# Nanobody mutations against a GIY-YIG nuclease family protein

Target, a GIY-YIG nuclease family protein from Bacteroidota: MSFVYVIESLVDQTWYTGIALDVERRLKKHNVGKNRFTKGHRPWKIIFTETHPDWESARKREKYLKSASGKRWLSKYLDEHGGDTEFPGGLRHAGTESHTGTKTYF

Starting nanobody: QVQLQESGGGLVQPGSSLRLSCAASGFTFSDYMMAWVRQAPGKGPEWVSSISDDGKEKWYATSVKGRFSISRDNPSKTLYLQMNSLRPEDSAVYYCARVGTGIGPGGFDYRGQGTQVTVSS

The predicted pose of the binder on its target:
């Protein structure tokens, strides 16, 4: 059993998509700086997970979510289902008021 | 049942210090990254600071870096935010939040009721 996950940077709202057998442990590795791509955007929070029966299925889904179409799908999904359980509609950044009404791209 | 309870807010003058506390219960506190999120009246919530599960990594929003300090005491299941050199723009309700681990909807999966901080001359 494998998972596809998307994490969002609390600092700059960058998205990162990956696959893992244990999303909890993988998030911890990102936040302690074990991945050279993600360490510069710490800290990260999980905004999406999806269970897959095997690695091949998860990898196909990962590739889709990294595409422009996949990102649009995920944005719509999160708008409808919430990316933050306790702060639906997302967090605002320092120095910007654009969350949904202005097209800020990640 | 996961519970988070913030305390230590109040009305203070600019330049003052306050220390917020968050008492956690109903989960293994030492397994979770924790955060402070604040919300001023009429504005969306704003991330303030996060701390790793073991307390070794700490992160701050640009607006508070150098003035605020996050810490935790895992044996007592308590999260802290030391706020120094307070400014009127720091006035907000401050929430203690648990960072979810990715089963179900993600992000911050629990928060407390908040504690009010008001910085006014």
């Amino acid at each position: 059993m494998s998972f596809v996950y998307v994490i969002e940077s609390l600092v700059d709202q960058t998205w990162y998509t990956g696959i893992a057998l244990d999303v909890e442990r993988r998030l911890k590795k990102h936040n302690v700086g074990k991945n050279r791509f993600t360490k510069g955007h710490r800290p990260w929070k999980i905004i999406f997970t999806e269970t897959h029966p095997d690695w091949e299925s998860a990898r196909k889904r990962e590739k889709y979510l990294k595409s422009a179409s996949g990102k649009r799908w995920l944005s719509k999904y999160l708008d409808e289902h919430g990316g933050d359980t306790e702060f639906p509609g997302g967090l605002r950044h320092a120095g910007t008021e654009s969350h949904t009404g202005t097209k800020t791209y990640f | 049942q996961v519970q988070l309870q913030e305390s230590g807010g109040g009305l203070v003058q600019p330049g003052s210090s306050l220390r917020l506390s968050c008492a956690a219960s109903g989960f293994t506190f030492s397994d979770y990254m924790m955060a402070w999120v604040r919300q001023a009246p009429g504005k969306g919530p704003e991330w303030v600071s996060s701390i790793s599960d073991d307390g070794k990594e700490k992160w701050y929003a640009t607006s508070v870096k150098g003035r605020f300090s996050i810490s935790r005491d895992n044996p007592s299941k308590t999260l802290y935010l030391q706020m120094n050199s307070l400014r009127p723009e720091d006035s907000a309700v401050y929430y203690c939040a648990r960072v979810g681990t990715g089963i179900g909807p993600g992000g911050f999966d629990y928060r407390g009721q908040g504690t009010q901080v008001t910085v006014s001359s």

The site combined a target helix (Glu24 to Val32), a strand (Trp44 to Ile46) and loops around Leu10, Pro43 and Phe87. The nanobody's CDR1 and CDR2 met the helix and Pro43, CDR3 ran beside the strand, and the framework covered target Leu10, Phe87 and Leu91. Numbering is sequential along each chain, not by an antibody scheme.

All structures and binding outcomes here were computed, not measured.

## Trial 1: E57Y/G100S/T101N

E57Y/G100S/T101N improved predicted binding and became the current lead. In CDR2, Glu57 had only grazed target Asn31 and Arg42, whereas Tyr57 packed against target Val32, a suitable nonpolar partner for its ring. In CDR3, position 100 stayed in light contact with target Leu27 and Ile46, and position 101 stayed against Glu24. The tyrosine plausibly helped, though this trial did not isolate it.

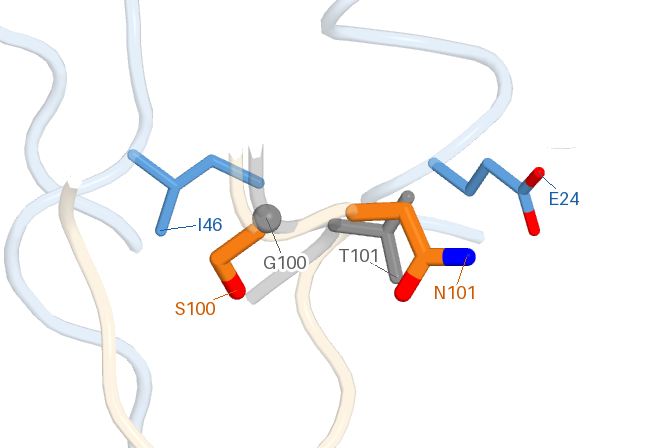
T101N and G100S near target Glu24 and Ile46, with old side chains gray, new ones orange and target residues blue. In every panel, a dashed line is a polar contact in that particular model; the discussion ignores those that don't recur across predictions.

## Trial 2: W59L/G106Y

W59L/G106Y greatly reduced predicted binding. CDR2 Trp59 had covered target Asn31, Arg42 and Pro43, and the backbone of CDR3 Gly106 had hydrogen-bonded to target Thr85. The variant could not be placed reliably. Leucine may have covered too little surface, or tyrosine may have crowded the loop.

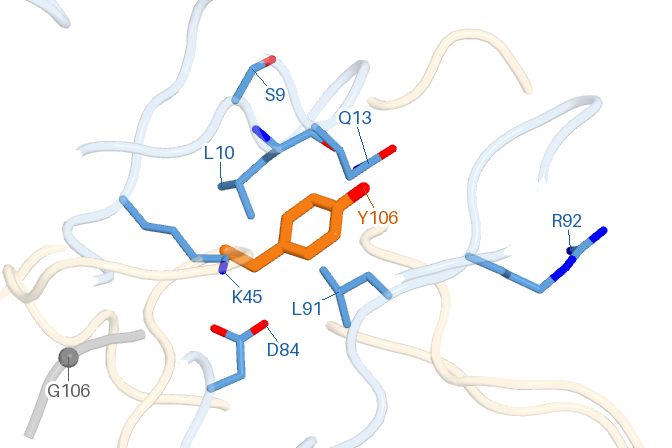
G106Y, overlaid on the earlier pose, near target Leu10, Lys45, Asp84 and Leu91.

## Trial 3: M33W/Y110H

The predicted effect of M33W/Y110H was strongly negative. In the current lead, CDR1 Met33 brushed target Asn31, Pro43 and Trp44, and CDR3 Tyr110 brushed Glu86. No dependable complex emerged, which such light contacts did not explain, although tryptophan may have been too bulky.

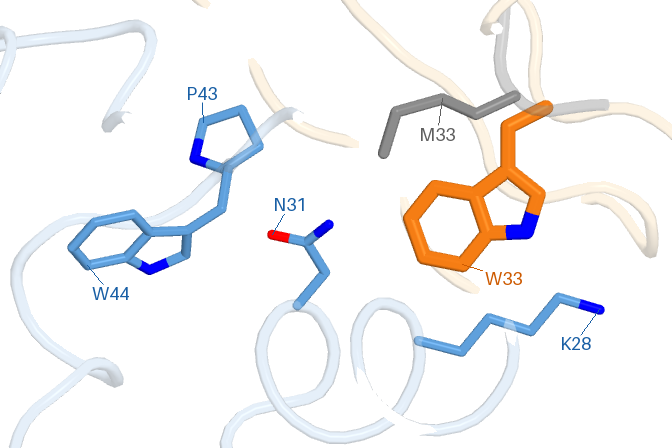
M33W beside target Lys28, Asn31, Pro43 and Trp44.

## Trial 4: M33H/N101K/P105N

With M33H/N101K/P105N, predicted binding was sharply reduced. Binder Asn101 had rested against target Glu24, while binder Met33 and Pro105 made only marginal contacts. Lysine might have paired with that glutamate, but the variant's placement was uncertain, and no single mutation could be blamed.

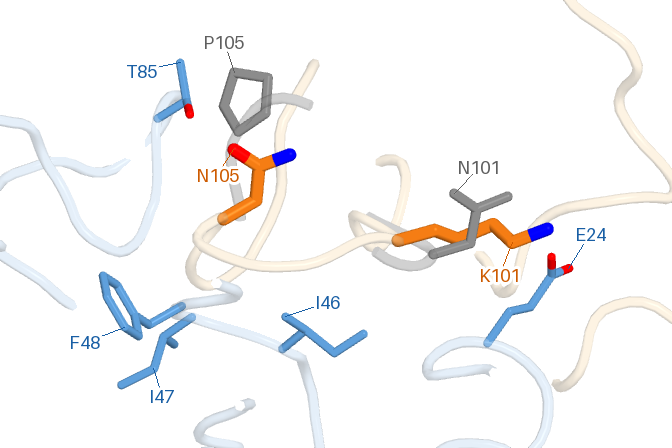
P105N and N101K, overlaid on the earlier pose, near target Glu24, Ile46 and Thr85.

## Trial 5: D31E/P105I/F108Y

D31E/P105I/F108Y reduced predicted binding. CDR3 Phe108 had nestled among target Leu10, Lys45, Phe87 and Leu91. Of these, Tyr108 kept only Phe87, and its backbone bonded to target Thr85 instead of Asp84 and Glu86. Binder positions 31 and 105 remained peripheral. Despite new contacts elsewhere, the framework lost its salt bridges to target Glu86 and Arg92 and its backbone bond to Arg92, suggesting a wider shift.

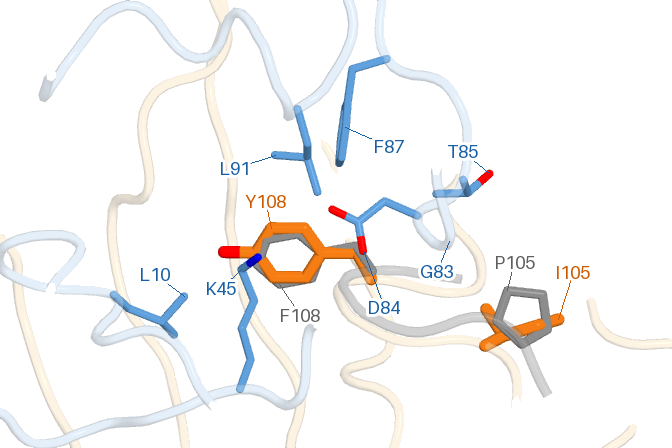
F108Y and P105I with target Leu10, Lys45, Gly83, Phe87 and Leu91.

## Trial 6: I103V/D109Q

I103V/D109Q had a positive predicted effect, and both mutations were carried forward. CDR3 position 103 had no stable target contact before or after, and position 109 stayed at the fringe of target Thr85 and Glu86. The contacts left the gain unexplained, though removing a negative charge near Glu86 may have eased repulsion.

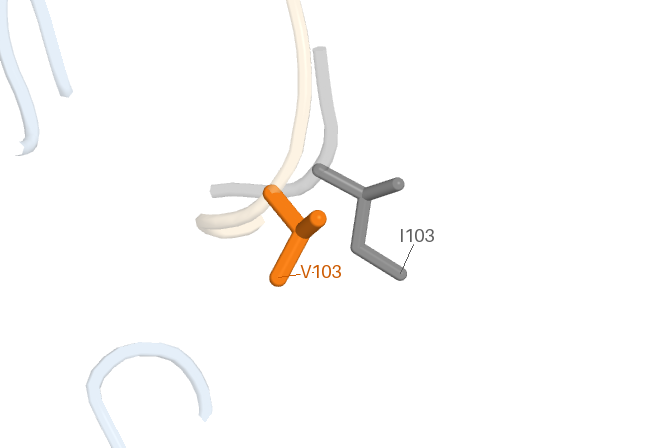
I103V, with no target residue close enough to be drawn.

## Trial 7: Y57T

Predicted binding was reduced by Y57T. Binder Tyr57 had leaned on target Val32, whereas threonine made no lasting contact, probably because it was too short. This supported a role for the tyrosine in the gain of trial 1.

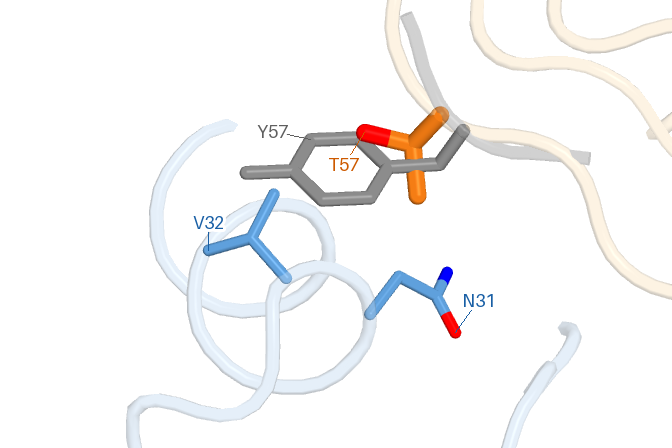
Y57T beside target Asn31 and Val32.

## Trial 8: N101W/Y110Q

N101W/Y110Q had a large negative predicted effect. Binder Asn101 had sat against target Glu24, with binder Tyr110 skimming Glu86, and the variant found no convincing orientation. Tryptophan may have crowded the helix, but losing the ring at 110 could also have mattered.

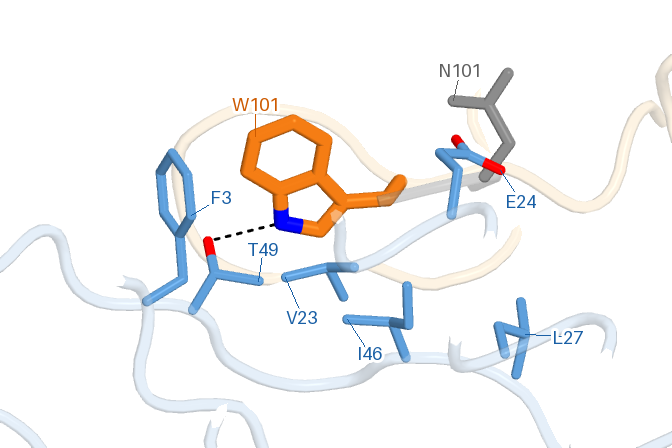
N101W among target Phe3, Val23, Glu24, Leu27 and Ile46.

## Trial 9: S100A

S100A improved predicted binding and joined the current lead. Both serine and alanine made only glancing contact with target Leu27, but dropping the hydroxyl may have suited this nonpolar neighbor or reshaped CDR3. Consistent with reshaping, binder Val103 now packed against target Phe3 and Val23, while binder Asn101 lay more loosely on Glu24.

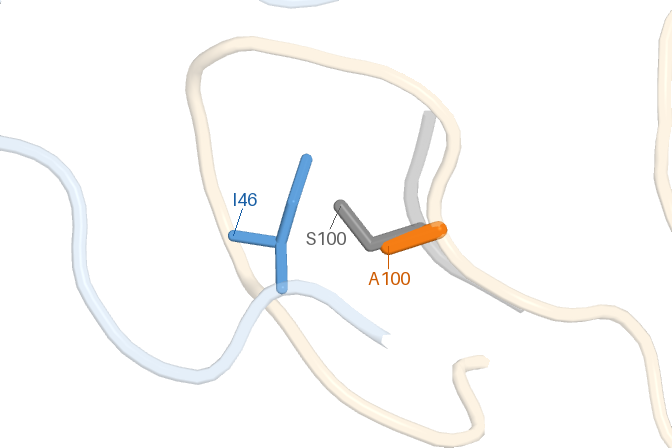
S100A near target Ile46.

## Trial 10: N101Y

N101Y strongly reduced predicted binding. Binder Asn101 had lightly touched target Glu24, Leu27 and Ile46, and with tyrosine the complex could not be modelled reliably. A small polar residue apparently suited this spot better than an aromatic ring.

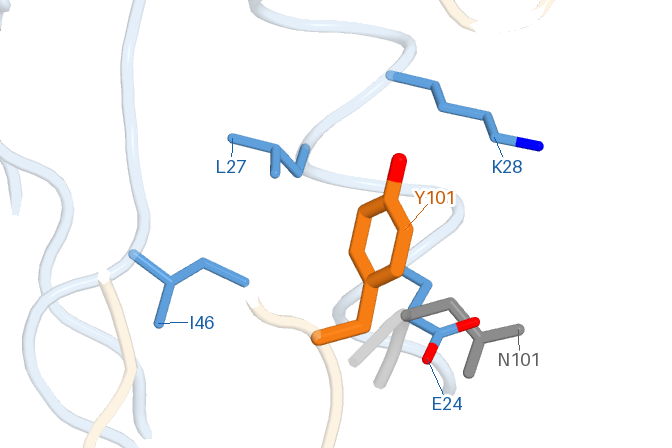
N101Y beside target Glu24, Leu27, Lys28 and Ile46.

## Trial 11: M33F/V103I/G106L

For M33F/V103I/G106L, the predicted effect was strongly negative. Binder Met33 had packed against target Pro43, and binder Val103 against Phe3 and Val23. Binder Gly106 had skirted target Ile46 and Gly83 to Thr85. The variant's position was unresolved. Each mutation added bulk, so crowding was possible at any of them.

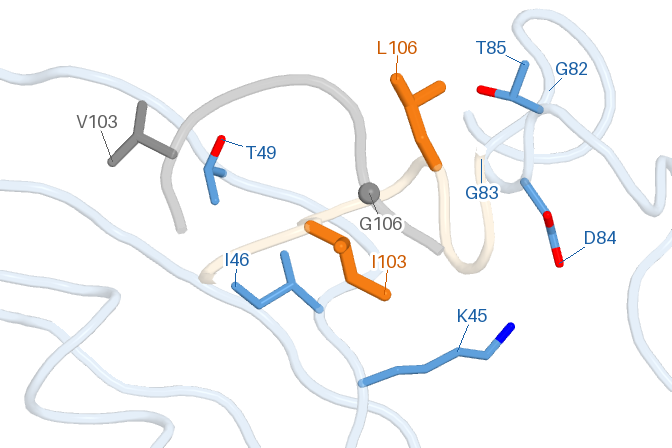
V103I and G106L, overlaid on the earlier pose, near target Lys45, Ile46, Thr49 and Asp84.

## Trial 12: G107Y

Predicted binding was greatly reduced by G107Y. CDR3 Gly107 had shared a backbone hydrogen bond with target Ile46, and the variant had no credible fit. So close an approach to the strand probably left no room for a large side chain.

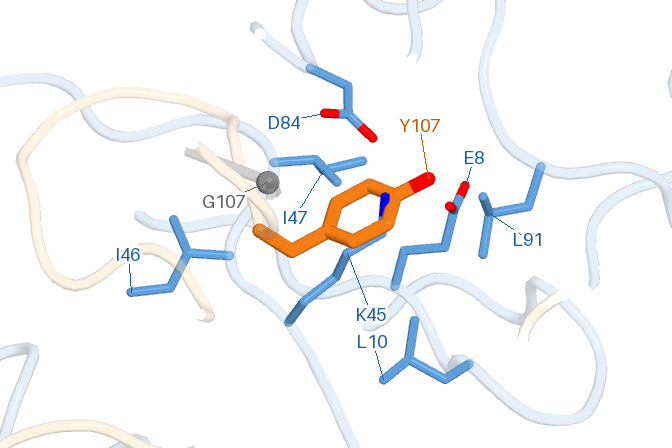
G107Y, overlaid on the earlier pose, near target Leu10, Lys45, Ile46 and Asp84.

## Trial 13: F108Y

F108Y alone left predicted binding essentially unchanged and was not kept. Binder Tyr108 retained packing with target Lys45, Asp84 and Phe87 and the backbone bond to Asp84. It lost target Leu10, Leu91 and the backbone bond with Glu86, while framework Pro45 gained contact with target Gly90. The hydroxyl seemed tolerable, so the reduction in trial 5 probably involved the accompanying mutations or that earlier background.

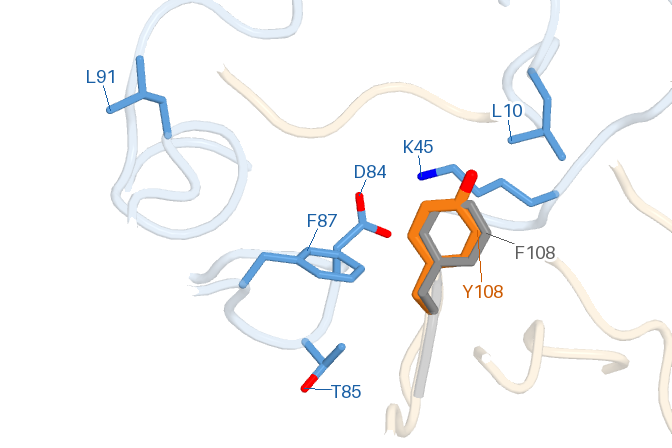
F108Y among target Leu10, Lys45, Asp84, Phe87 and Leu91.

## Trial 14: M33N/Q109R

M33N/Q109R sharply reduced predicted binding. Binder Met33 had rested on target Pro43, and binder Gln109 had grazed Thr85 and Glu86. Although arginine could have complemented Glu86, no trustworthy arrangement emerged. Short, polar asparagine may have matched the proline poorly, but neither mutation was tested alone.

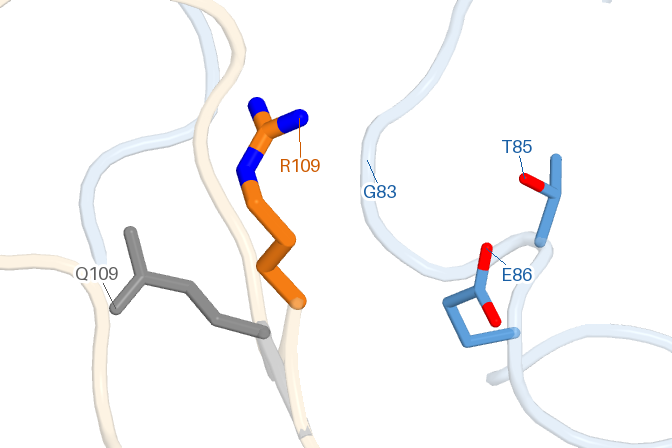
Q109R near target Gly83, Thr85 and Glu86.

## Trial 15: D53H/G107Y

The predicted effect of D53H/G107Y was large and negative. CDR2 Asp53 had formed a salt bridge with target Lys28, and binder Gly107 a backbone bond with Ile46. The variant could not be positioned with confidence. Because G107Y was already very damaging alone, the cost of losing the aspartate remained unknown.

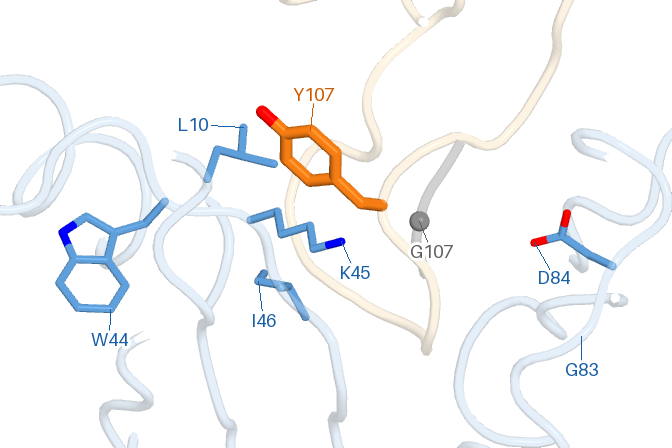
G107Y beside target Leu10, Trp44, Lys45 and Ile46.

## Trial 16: N101I

With N101I, predicted binding was greatly reduced. Binder Asn101 had only brushed target Glu24, Leu27 and Ile46, yet isoleucine left the binding mode uncertain. Together with N101Y, this suggested that asparagine's polarity or its influence on loop shape mattered more than its contacts showed.

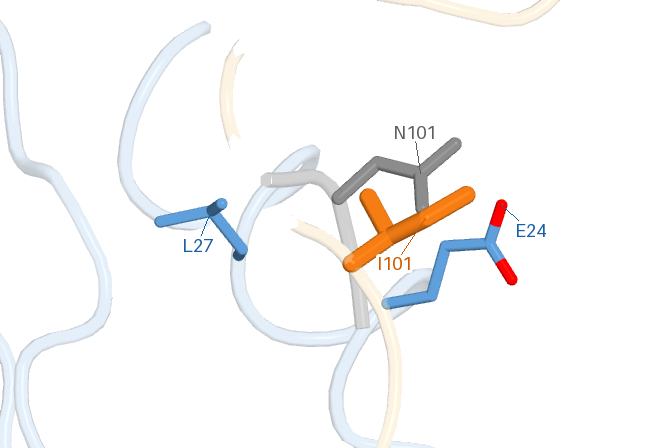
N101I near target Glu24 and Leu27.

## Final design: E57Y/G100A/T101N/I103V/D109Q

The best design came from trial 9 and included the mutations inherited from trials 1 and 6. Its predicted binding was greatly improved over the start, and its modelled interface was moderately confident.

Final nanobody: QVQLQESGGGLVQPGSSLRLSCAASGFTFSDYMMAWVRQAPGKGPEWVSSISDDGKYKWYATSVKGRFSISRDNPSKTLYLQMNSLRPEDSAVYYCARVANGVGPGGFQYRGQGTQVTVSS

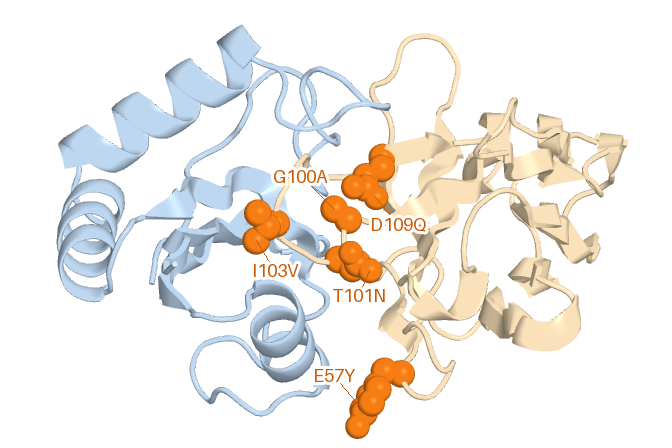
The final complex, with the target pale blue, the binder pale orange and side chains that differ from the start as orange spheres.

## What the predictions favored

The modelled interface rested on a largely nonpolar core. Binder Val37, Pro45, Tyr95 and Phe108 surrounded target Phe87, with tyrosine tolerated at 108, and binder Met33, Trp47 and Trp59 gathered on target Pro43. Binder Asp53 and Arg111 added salt bridges to target Lys28 and Glu86, though neither was tested alone.

On the binder, the predictions favored an aromatic residue at 57 to reach target Val32, alanine over serine at 100, small polar asparagine at 101, and Val103 together with neutral Gln109. They also favored a slim, glycine-rich CDR3, whose Gly104 and Gly107 backbones bonded to target Thr49 and Ile46.

They argued against threonine at binder position 57, aromatic or branched nonpolar residues at 101, and bulk at 107. Every variant altering binder Met33, Trp59, Pro105, Gly106 or Tyr110 also had reduced predicted binding, but always alongside other mutations, so the case for preserving each of those was less certain.